Fitting a minibinder to a bacterial RES domain protein

A protein surface that mixes exposed prolines and leucines with acidic and basic side chains poses an awkward problem: a binder must cover the greasy parts without stranding polar groups away from water. This site on a bacterial RES domain-containing protein set that problem for a helical minibinder of 93 residues. All structures and binding effects described here were predicted by computation, not measured in experiments.

Target sequence: MIFHRCFAWDRSTATGTEGGALWFARAYQGDGRHDNPDAYGCLYLAEQAVSAVVEQLARFRGSVLVPQVLVRRGLPLALATIELVGRPRIVDLDEPAVLAANALRPSRVATRRRDVTQPQALGLYRRGAAGIRWWSTFESLWTNVTVFDRVADRLRVGKVRHLRVDDPTVREAADVLGIAPA

Starting binder: GRRGRGNTEEDRRERRKFLRDAEYLIGQVREADTEEDKEEALEYLLKYMKNYMVRMEEPEAYEERHRELARNPNVDEALEGLKELREEMERQS

Each variant carried one or more swaps in the working design, meaning the best binder up to that point.

1. For this binder, Glu40 to Asn helped predicted binding. On the binder's second helix, glutamate had rested against target Ser107, Ala110 and Thr111. The shorter, neutral asparagine gave up Thr111 but hydrogen-bonded to the Ser107 backbone, while binder Glu36 gained a salt bridge to target Arg113. An amide can donate a hydrogen bond where a carboxylate cannot, which may explain the gain. The swap was kept.

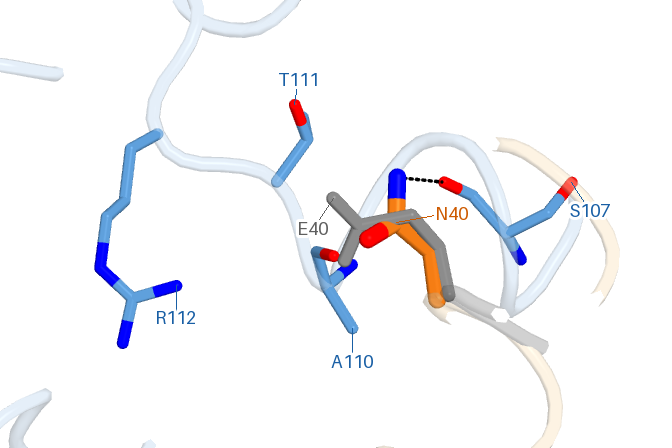
Glu40 to Asn, with the old side chain gray, the new one orange, and target Ser107, Ala110, Thr111 and Arg112 blue. Each close-up shows one of several predicted models, with close polar atoms joined by dashes; the discussion ignores those that don't recur across predictions.

2. With Leu25 to Thr, His66 to Trp and Ala70 to Ile introduced together, predicted binding loosened. On the first helix, leucine had spanned target Pro96 and Pro106, whereas threonine reached only Pro106. On the third, position 66 lost its contact with target Leu141, and position 70 stayed off the interface. Binder Glu36 also lost its salt bridge. Poorer cover of the prolines was one plausible cause, though no swap was isolated.

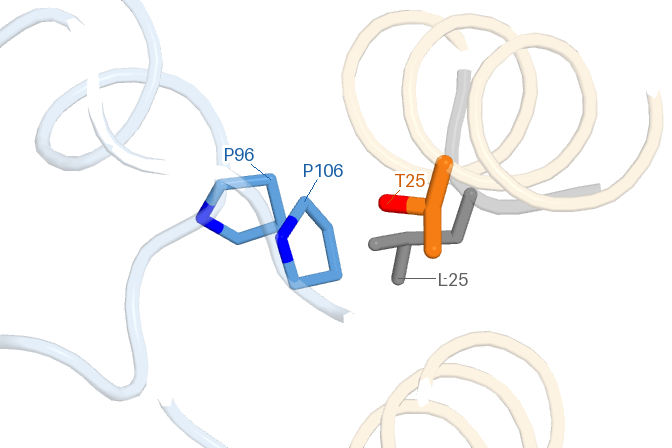
Leu25 to Thr beside target Pro96 and Pro106.

3. Here is what Tyr44 to Ser did: it lowered predicted affinity sharply. This second-helix tyrosine had hydrogen-bonded to the backbone of target Leu93 and nestled among Asp94, Leu99, Pro106, Ala110 and Trp135. With serine, the binder could not be placed reliably on the target. Serine also has a hydroxyl, but was probably too small to fill that space or reach the same backbone.

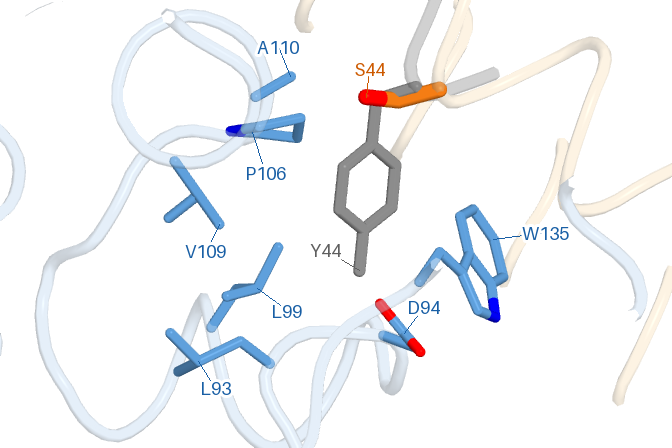
Tyr44 to Ser among target residues including Leu93, Leu99, Pro106 and Trp135.

4. Tyr62 to Glu, Glu63 to Phe and Arg65 to Gln left the design about as good a binder in the prediction. Of these third-helix residues, only Tyr62 had even grazed the target, at Leu141, and no replacement made lasting contact. Binder Asn51 gained hydrogen bonds to target Ser140 without a clear net benefit, so the working design stood.

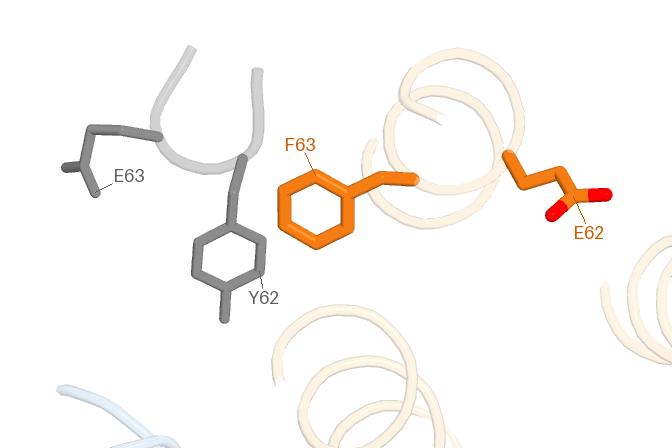
Tyr62 to Glu and Glu63 to Phe, with the old binder overlaid on the new pose and no target residue near enough to draw.

5. The Gln28 to Glu swap was roughly neutral for computed affinity. This first-helix position still touched target Pro106 and now formed a salt bridge with Arg105, and binder Tyr24 also reached Pro106. However, the bridge from binder Glu36 to target Arg113 disappeared, so the changes may have cancelled. Glutamine stayed.

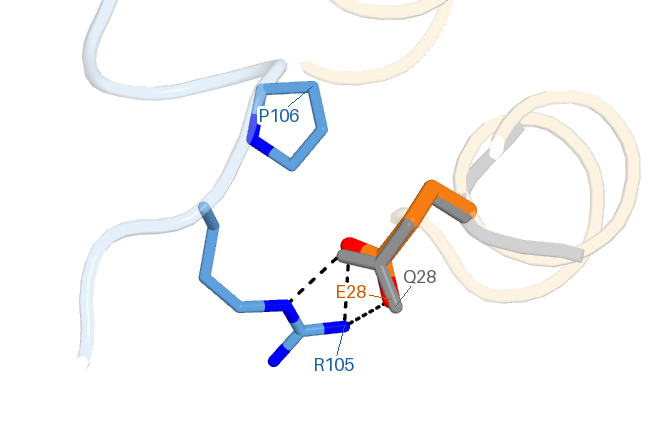
Gln28 to Glu beside target Arg105 and Pro106.

6. For this binder, His66 to Phe improved modelled binding. The contacts did not explain why: histidine had touched target Leu141, while phenylalanine had no consistent partner on the target. Binder Asn51 gained a hydrogen bond to the backbone of target Ser140, but that bond had also appeared in variant 4 without a gain. Phe66 joined the working design.

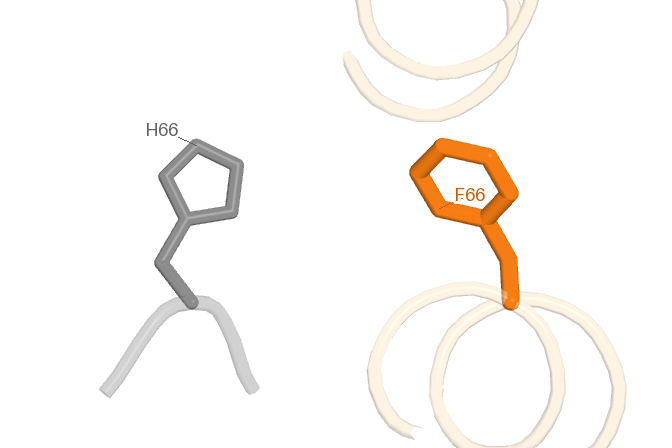
His66 to Phe, with the old binder overlaid on the new pose and no target residue close enough to show.

7. Introducing Tyr48 to Phe, Lys50 to Asn and Asn51 to Tyr gave much looser predicted binding. Along the second helix, Phe48 kept target Pro96 and added Trp135. Position 50 traded its salt bridge with target Glu139 for a hydrogen bond to Ser140, and Tyr51 left target Ser140 and Leu141 for Trp135 and Thr143. Binder Lys47 gained a hydrogen bond to the backbone of target Ser136. The new contacts apparently could not replace the old, although no single swap could be blamed.

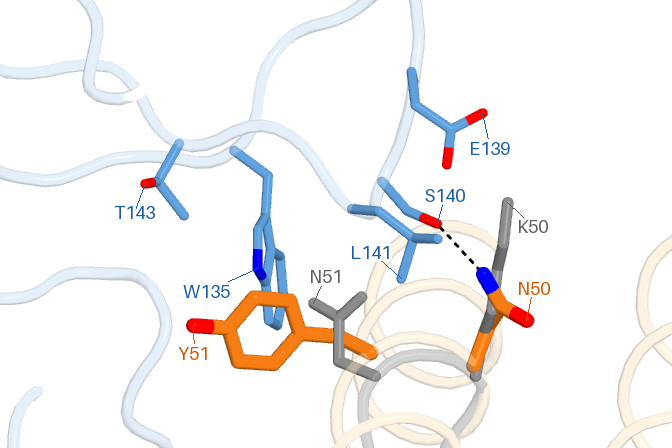
Asn51 to Tyr and Lys50 to Asn near target Trp135, Glu139, Ser140, Leu141 and Thr143.

8. Here is what Lys50 to Arg did: it kept predicted affinity about the same. Arginine preserved the salt bridge to target Glu139, hydrogen-bonded to Ser140 and leaned on Leu141, while binder Tyr48 reached target Trp135. The shared positive charge seemed to matter more than the extra contacts, and the working design was unchanged.

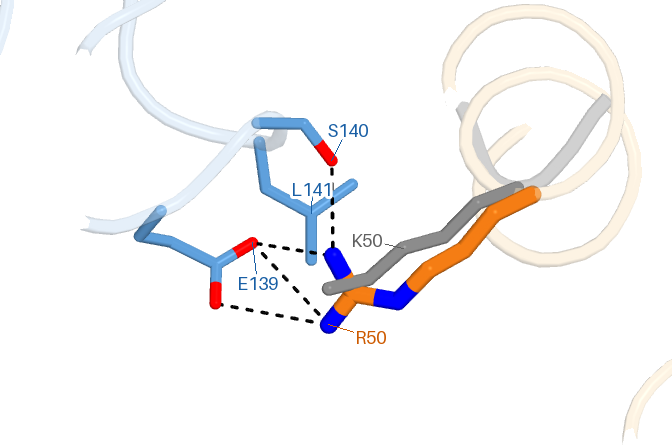
Lys50 to Arg beside target Glu139, Ser140 and Leu141.

9. Lys17 to Glu, Leu25 to Ile and Asp37 to Gly left a far weaker predicted binder, with no trustworthy bound arrangement. Lys17, on the first helix, had paired with target Glu95, so reversing its charge probably brought repulsion. Isoleucine changed the shape that had covered target Pro96 and Pro106, and glycine may have loosened the second helix where Asp37 had met target Ser107. These effects could not be separated.

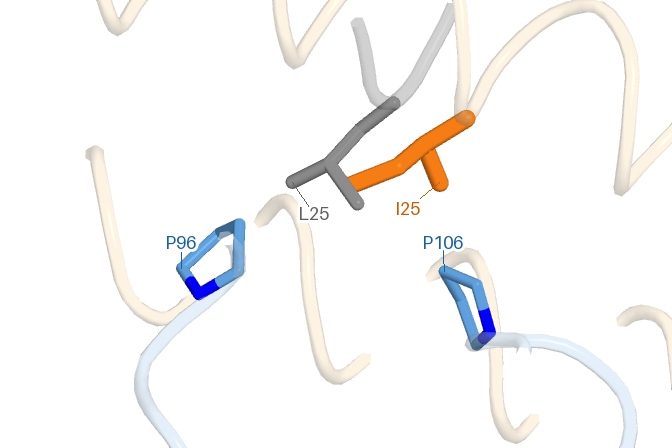
Leu25 to Ile near target Pro96 and Pro106, with the variant overlaid on the earlier design's pose.

10. The combined swaps Tyr24 to Trp, Lys50 to Arg and Phe66 to His enhanced predicted affinity. On the first helix, tyrosine had touched only target Pro96, whereas the larger tryptophan spread across Pro96, Leu99, Ala100 and Pro106. Binder Arg50 and Tyr48 repeated their contacts from variant 8, and His66 made no stable contact. Since Arg50 alone had been neutral and Phe66 had outperformed histidine, Trp24 was the likeliest contributor, though it was never tested alone. All three swaps were carried forward.

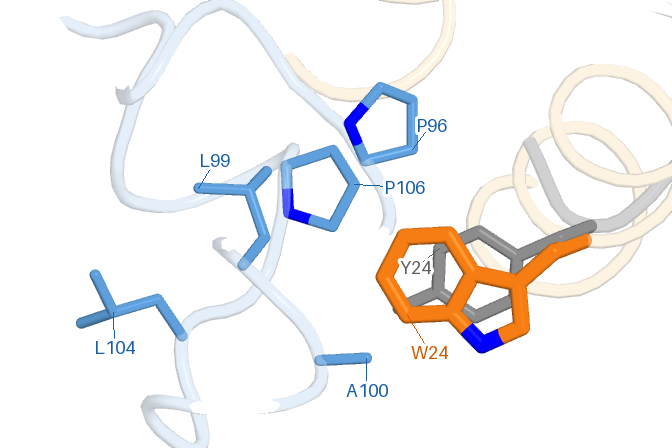
Tyr24 to Trp with target Pro96, Leu99, Ala100, Leu104 and Pro106.

11. For this binder, Asp21 to Glu hindered predicted binding. Both acids sat on the first helix against target Pro96, close to the like-charged Glu95, and binder Tyr44 lost its packing against target Leu93 in the variant. The longer side chain may have nudged the interface, but its own contacts offered no clear explanation.

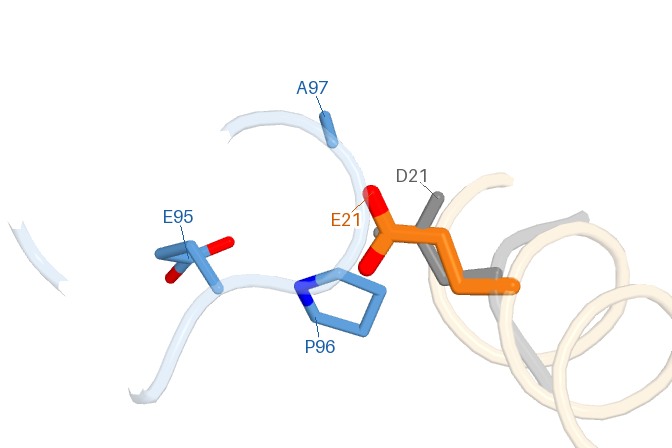
Asp21 to Glu beside target Glu95, Pro96 and Ala97.

12. When Asp21 to Asn, Asp37 to Glu and Ala70 to Glu were introduced, computed binding loosened. Asn21 replaced the repulsion with a hydrogen bond to target Glu95, Glu37 added a salt bridge to target Arg108, and Glu70 stayed clear of the interface. Binder Tyr48 lost contact with target Trp135, but otherwise the contacts looked favorable and left the decline unexplained.

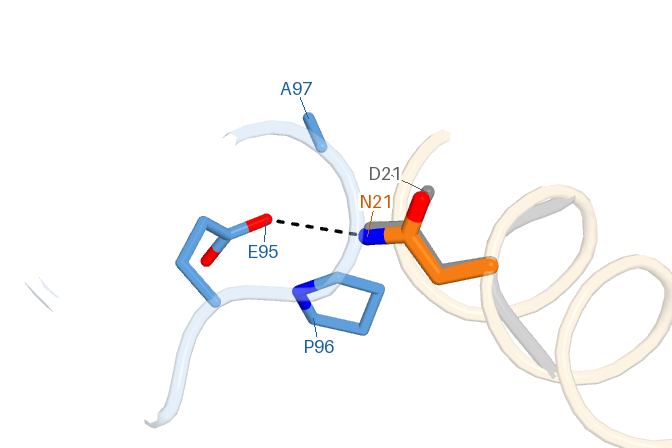
Asp21 to Asn beside target Glu95, Pro96 and Ala97.

13. Here is what Arg50 to Phe did: it lowered modelled affinity. The ring still lay against target Leu141 but could not pair with Glu139 or hydrogen-bond to Ser140. Neighboring binder Asn51 also lost contacts with Ser140 and Leu141. Nonpolar packing alone appeared insufficient for this target loop.

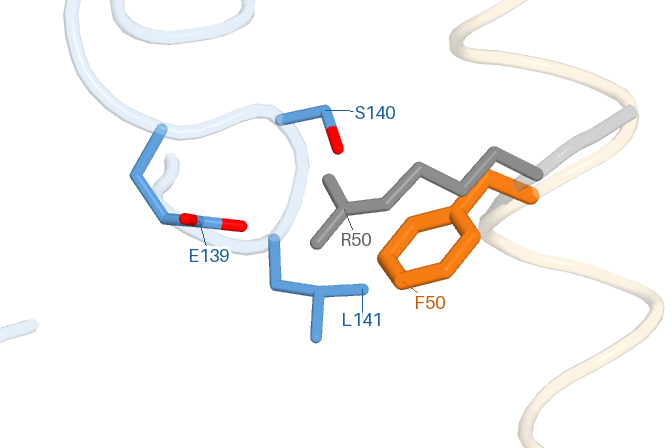
Arg50 to Phe beside target Glu139, Ser140 and Leu141.

14. Arg50 to Pro left the design a much weaker binder in the prediction. Proline lost the bridge to target Glu139 and only brushed Ser140 and Leu141, while binder Asn51 lost its hydrogen bonds to Ser140. Lacking a backbone amide hydrogen, proline probably also disturbed the helix, which would explain a larger penalty than with phenylalanine.

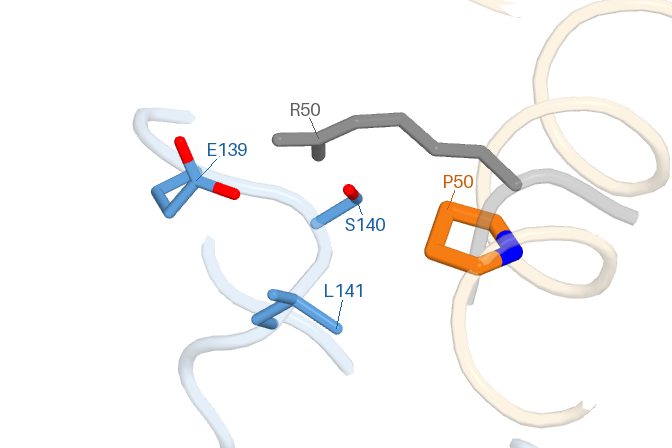
Arg50 to Pro beside target Glu139, Ser140 and Leu141.

15. The Ala41 to Arg swap greatly reduced predicted affinity. Alanine's methyl group, on the second helix, had fitted against target Ser107. Arginine also reached Pro106 but placed its positive charge near target Arg105. Binder Asp37 gained a hydrogen bond to Ser107, yet binder Asn40 lost its backbone bond there and its contact with target Ala110. Crowding and repulsion may both have contributed.

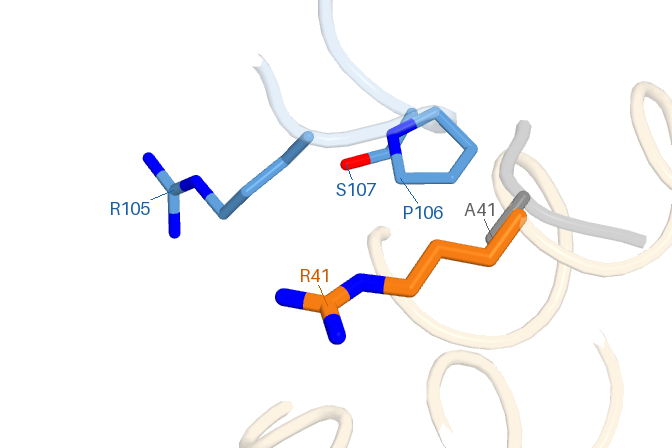
Ala41 to Arg near target Arg105, Pro106 and Ser107.

16. For this binder, Ala41 to Tyr severely hindered predicted binding. Tyrosine met target Pro106 instead of Ser107, and binder Trp24, Leu25 and Gln28 all lost their hold on that proline. New polar contacts with target Arg105 and Asp94 did not compensate. Because a neutral ring and a charged chain both fared badly here, size was the likely common problem.

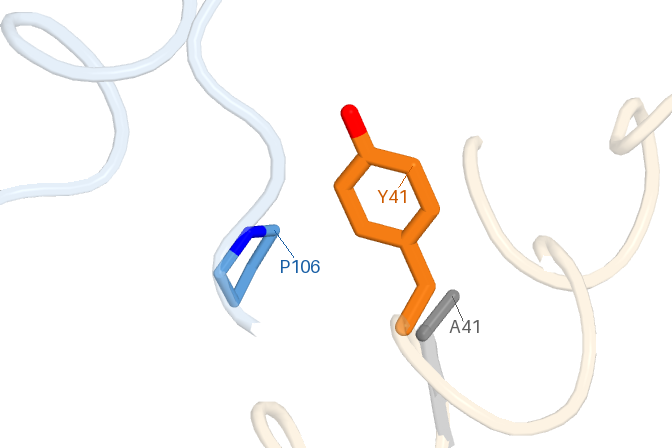
Ala41 to Tyr beside target Pro106, with the old binder overlaid on the new pose.

The best design overall was variant 10, which differed from the start by Tyr24 to Trp, Glu40 to Asn and Lys50 to Arg. Its predicted binding was far better than the starting binder's, and its interface was modelled with confidence.

Final binder: GRRGRGNTEEDRRERRKFLRDAEWLIGQVREADTEEDKENALEYLLKYMRNYMVRMEEPEAYEERHRELARNPNVDEALEGLKELREEMERQS

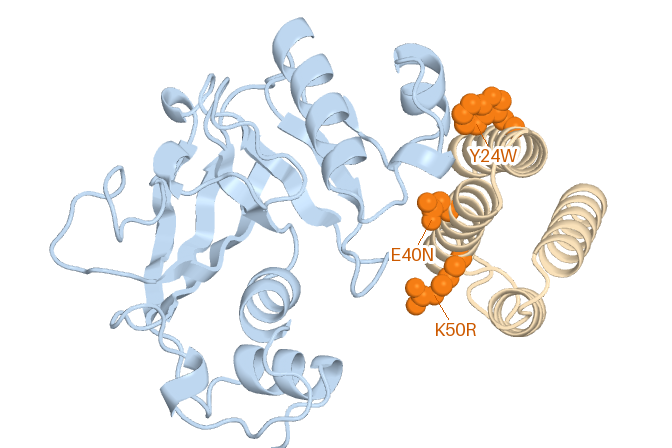
The whole final complex, with the target pale blue, the binder pale orange and the side chains that differ from the start as orange spheres.

Against this target, the predictions favored an aromatic and aliphatic center: binder Tyr44 reaching the backbone of target Leu93, with Leu25 and probably a broad ring at position 24 covering target Pro96 and Pro106. Around it, they favored an amide at binder position 40 for the target's Ser107 backbone, and lysine or arginine at position 50 for target Glu139. The best design also retained Lys17 opposite target Glu95 and Asn51 against target Ser140, though these were only changed alongside other swaps.

The predictions disfavored shrinking binder Tyr44, lengthening Asp21, and putting phenylalanine or proline at position 50. They also strongly favored keeping position 41 as small as alanine, since bulk there displaced the contacts of other binder residues.